The starting design is a 92-residue helical minibinder that sits against a mostly helical face of its target, the lactose/cellobiose-specific IIA subunit of a clostridial PTS system. All structures and binding outcomes described here come from computation, and none has been measured.

Target sequence: MNKENLEECIFSVIGYSGMAKYYASEAIKSAKNGDFKEADEHLKKSDDEFSKAQDAEAALAKIGDKKSKECGELILIHSQDHFMGTITYRELAKEMVDMCRKYSDMEKNLVERIEKLEKEK

Starting binder sequence: SKDLDKMSDDELVKLLEKYIDKLKKGKKITKKLIKELAKMLKKNKNSLFSVETIVKNAENAMFTGDFSDFKLMLEYANREDIIIIIKILKAQ

Binder helices 4 and 5 and the loop preceding them form the interface. Binder Phe49, Thr53, Leu72, Met73 and Tyr76 surround target Phe11, while the far end of helix 4 covers target Met19 and Tyr22. Polar links include hydrogen bonds from binder Ser50 to target Glu8 and from binder Glu52 to target Tyr16. Each variant changes the binder and is compared with its parent, the best design up to that point.

F49Y/K56G/D69S alters three interface residues. Phe49 rests on target Glu7, Glu8 and Phe11; Lys56 crosses target Gly15, Tyr16 and Met19 and pairs with target Glu49; Asp69 hydrogen-bonds to target His78 and His82. The variant comes out far behind in the prediction and has no reliable bound arrangement. Losing polar anchors at two sites may be responsible, but the changes cannot be separated.

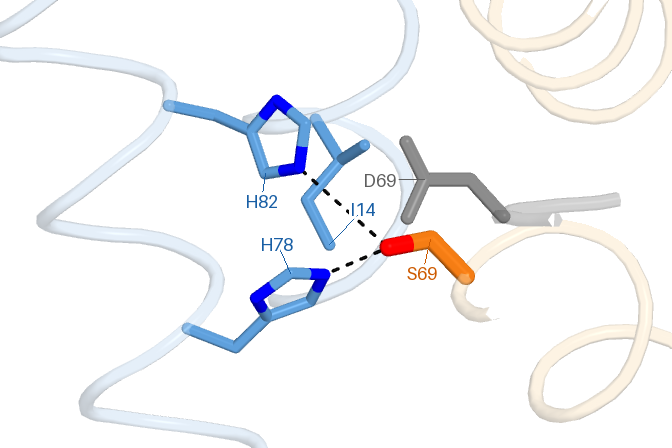
D69S beside target Ile14, His78 and His82, with the old side chain gray, the new one orange and target residues blue. Here and below, any dashes link polar atoms that lie close in one sampled model; the text goes by what most predictions agree on, which may be fewer bonds.

In T53G/N57R/N60L, the outgoing Thr53 hydrogen-bonds to target Glu8, Asn57 bonds to the backbone of target Phe11, and Asn60 lies over target Gly18 and Met19. The combination is computed to be strongly unfavorable. The binder cannot be placed with confidence; glycine may weaken helix 4, and arginine may not fit so near the target backbone.

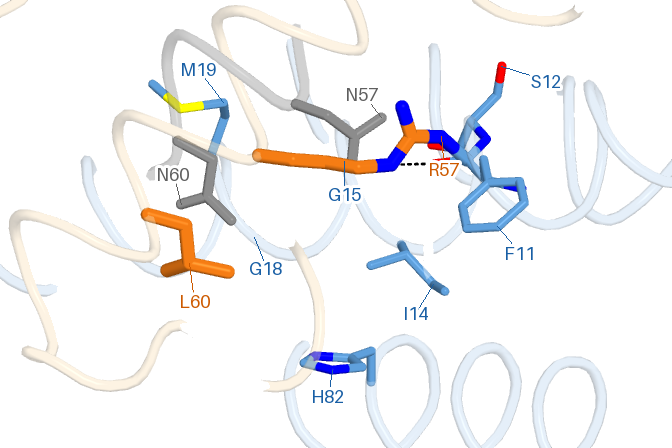
N60L and N57R near target Phe11, Gly15, Gly18 and Met19.

F49I/T53M/Y76P replaces three residues that touch target Phe11 and its acidic neighbors. It underperforms severely in silico, again without a dependable complex. Proline probably distorts helix 5, although the other changes could also spoil the fit.

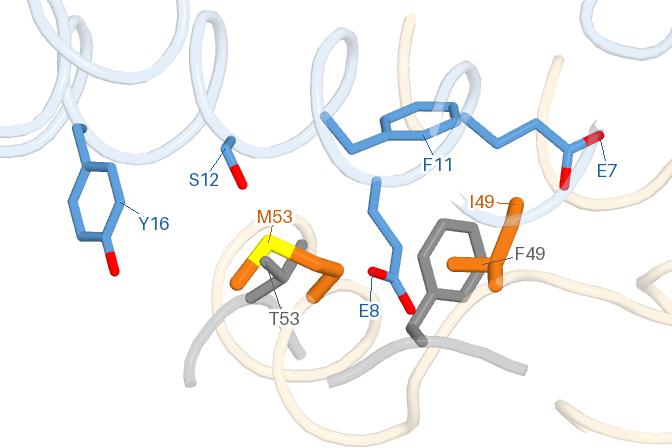
T53M and F49I with target Glu7, Glu8 and Phe11.

L72A shortens a leucine that contacts target Phe11 and Ile75. Predicted binding is essentially unchanged, and the parent stays. Alanine retains only the Phe11 contact, suggesting that reaching Ile75 from here matters little.

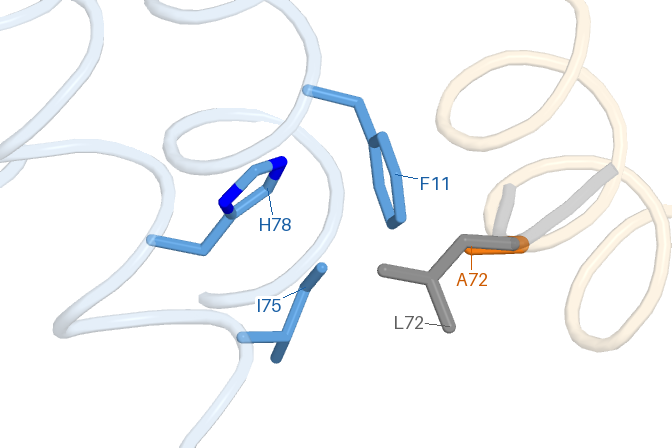
L72A with target Phe11, Ile75 and His78.

T53N exchanges the threonine that bonds to target Glu8 and leans on Phe11. The variant comes out level in the prediction and is not kept. Asparagine adds hydrogen bonds to target Ser12 and the Glu8 backbone, which perhaps only repay the cost of displacing water.

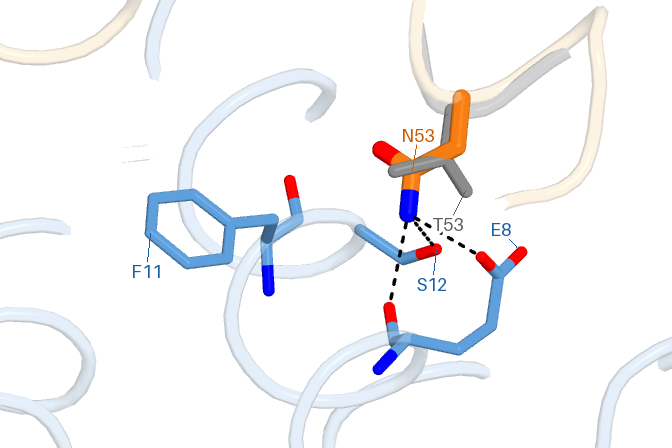
T53N with target Glu8, Phe11 and Ser12.

E59D trims a glutamate lying against target Met19. The change is computed to be neutral and is left behind. Aspartate only grazes Met19, Thr64 leaves target Tyr22, and Tyr76 trades target Glu7 for Ile75, so these contacts appear adjustable.

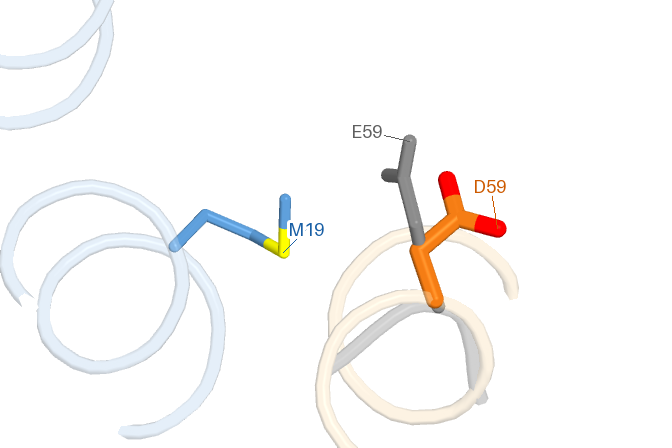
E59D beside target Met19.

F63L removes an aromatic ring that covers target Met19 and Tyr22. It is predicted to improve binding, and the variant becomes the parent. Leucine keeps both partners, while Thr64 loses its contact with target Tyr22. The smaller aliphatic group may fit more comfortably, but the contacts alone do not explain the gain.

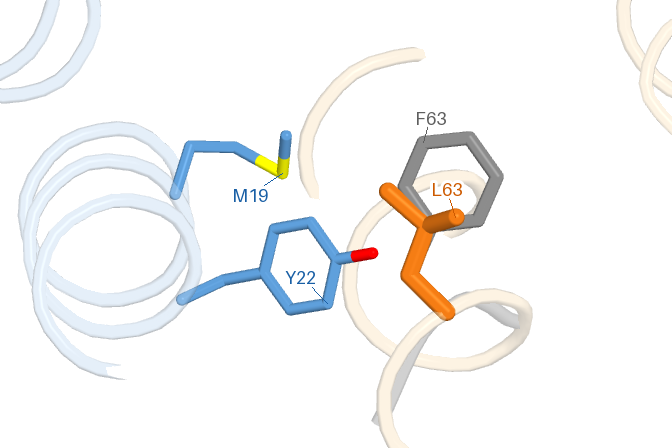
F63L against target Met19 and Tyr22.

K45E/N60V/D69N changes a loop lysine with no stable partner, the asparagine over target Gly18 and Met19, and the aspartate at the target histidines. The variant outperforms its parent in silico, and all three changes carry forward. Glu45 brushes target Lys3, Ser47 gains a backbone hydrogen bond to that lysine, and Lys56 picks up packing on target Met19. Asn69 keeps both histidine bonds. Val60 covers the same nonpolar patch as before and plausibly suits it better, though its effect is not isolated.

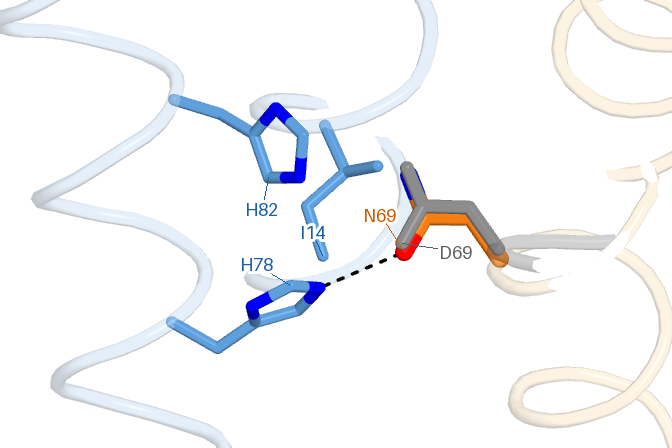
D69N with target Ile14, His78 and His82.

L33D/V60N/N69D reverses the changes facing target Gly18, Met19 and the histidines, and replaces Leu33, which has no lasting target contact. It comes out behind in the prediction, even though Asn60 adds a hydrogen bond to the target Gly18 backbone and Asp69 regains packing on target His82. Lys56 loses target Met19. Either removing valine or placing a charge in helix 3 could be costly.

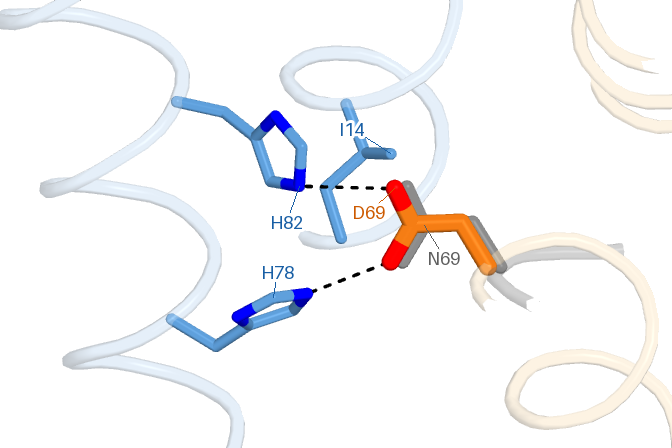
N69D with target Ile14, His78 and His82.

F49Y/V51L/V60N combines the same reversal over target Gly18 and Met19 with changes at Phe49, on target Glu7, Glu8 and Phe11, and at the noncontacting Val51. The set is predicted to impair binding. Tyr49 keeps its predecessor's partners, Asn60 again bonds to target Gly18, and Lys56 again loses target Met19. Two setbacks sharing V60N suggest a preference for valine without proving it.

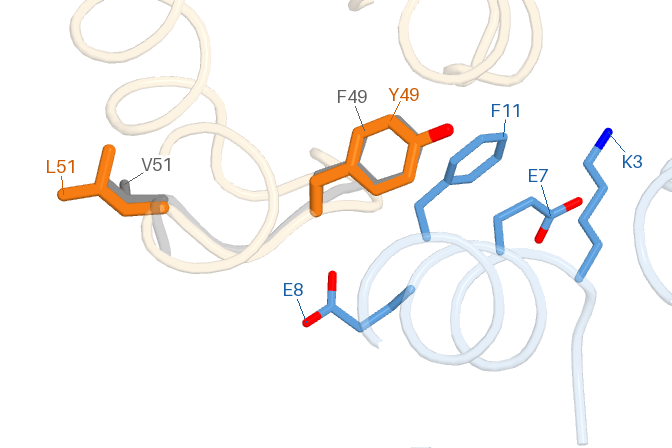
F49Y and V51L near target Lys3, Glu7, Glu8 and Phe11.

F49K/L63F/L72M replaces two residues around target Phe11 and the leucine on target Met19 and Tyr22. It is computed to be highly unfavorable. Phe63 and Met72 retain the existing contacts, but Lys49 merely skims target Glu8, and binder Ser47 and Leu48 release target Lys3 and Asn5. Losing the ring probably unseats the loop, and undoing F63L may add to the penalty.

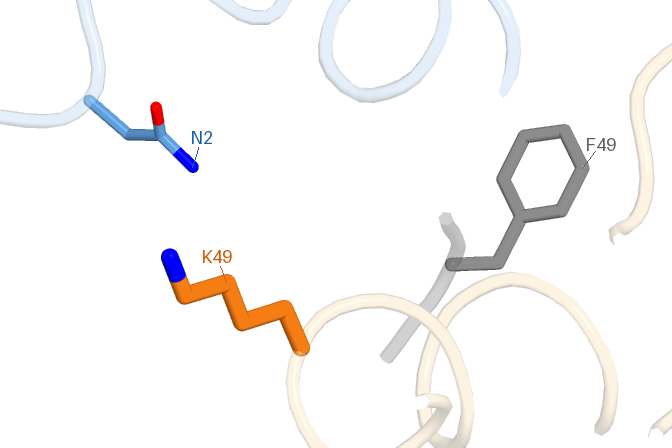
F49K near target Asn2, with the old binder overlaid on the new pose.

S47H/K56R/M73Y alters the serine bonded to target Lys3, the lysine paired with target Glu49 and a methionine on target Phe11. In silico, it underperforms by a wide margin. Arg56 preserves the salt bridge but approaches target Lys52, while Tyr73 still touches target Phe11. His47 makes no stable contact, and Leu48 loses target Asn5 and Glu7. Charge repulsion and loop detachment are both plausible causes.

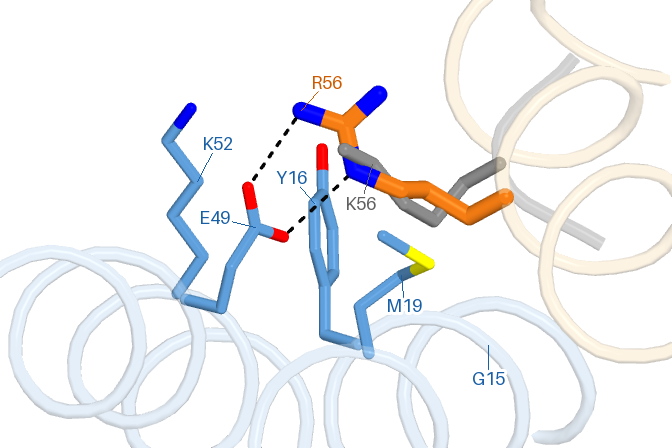
K56R among target Tyr16, Met19, Glu49 and Lys52.

E17K/N69D/I85M changes two residues outside the interface and the asparagine bonded to target His78 and His82. The variant comes out ahead in the prediction and becomes the parent. Asp69 keeps both bonds and adds packing on target His82, while Lys17 and Met85 form no persistent contacts. Aspartate also appears in an unfavorable variant and asparagine in a favorable one, so the gain could instead arise within the binder's own fold.

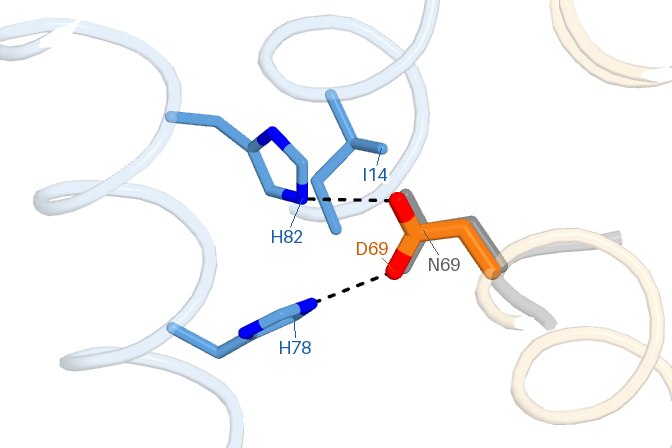
N69D facing target Ile14, His78 and His82.

E45A removes the loop glutamate that brushes target Lys3. Computed binding stays about the same, so Glu45 is retained. Alanine makes only glancing contact with target Met1 and Lys3, and the negative charge appears dispensable.

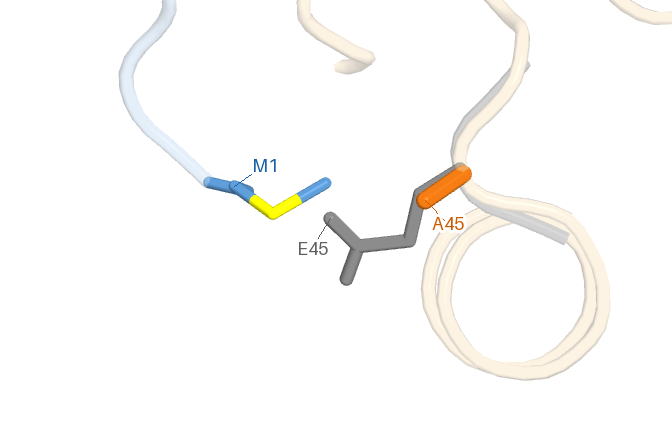
E45A near target Met1.

L63D/L72N/M73L changes Leu63, on target Met19 and Tyr22; Leu72, on target Phe11 and Ile75; and Met73, on target Phe11. Together they are predicted to impair binding. Asp63 loses target Met19 and Asn72 loses target Ile75, while Leu73 keeps its contact. Because L72A gives up Ile75 without penalty, placing polar groups on nonpolar surface is a likelier cause than that loss.

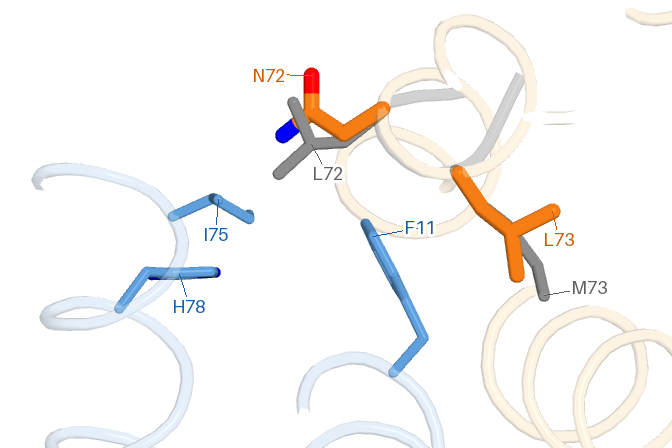
L72N and M73L with target Phe11, Ile75 and His78.

L48K/D69L/Y76R replaces the loop leucine on target Asn5 and Glu7, the aspartate at the target histidines, and the tyrosine on target Glu7, Phe11 and Ile75. The result is computed to be unfavorable. Lys48 and Arg76 both form salt bridges with target Glu7, but the histidine hydrogen bonds and the loop's backbone bonds to target Lys3 and Asn5 disappear. The new ion pairs apparently do not compensate.

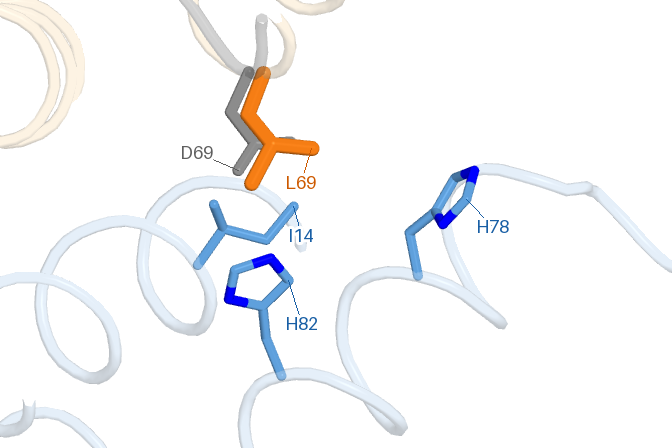
D69L with target Ile14, His78 and His82.

The best design overall carries E17K/K45E/N60V/F63L/I85M, with Asp69 restored. It comes out far ahead of the starting design in the prediction, and its interface is modelled with confidence.

Final binder sequence: SKDLDKMSDDELVKLLKKYIDKLKKGKKITKKLIKELAKMLKKNENSLFSVETIVKNAEVAMLTGDFSDFKLMLEYANREDIIIMIKILKAQ

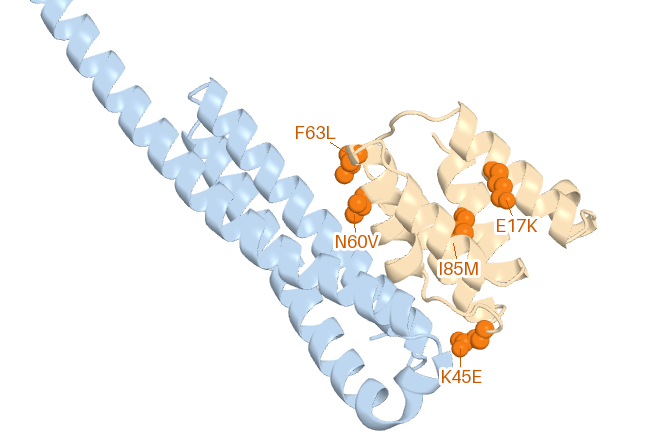
The final complex, with the target pale blue, the binder pale orange and side chains that differ from the start as orange spheres.

The predictions favor a binder that covers two nonpolar areas. Target Phe11 is enclosed by binder Phe49, Leu72, Met73 and Tyr76, with an aromatic ring apparently valuable at 49 and alanine tolerated at 72. Target Gly18, Met19 and Tyr22 suit moderately sized aliphatic groups: leucine at binder position 63, the only gain isolated by a single change, and probably valine at 60.

Around these areas, the favored designs keep Lys56 paired with target Glu49, aspartate or asparagine at 69 bonded to the target histidines, Ser50 and a small polar residue at 53 bonded to target Glu8, and Asn57 bonded to the target backbone. Binder Ser47 and Leu48 hold the target's N-terminal loop. Though the evidence comes from combined changes, the predictions argue against charges at 49 or 63, glycine or proline in the interface helices, and trading existing hydrogen bonds for new salt bridges.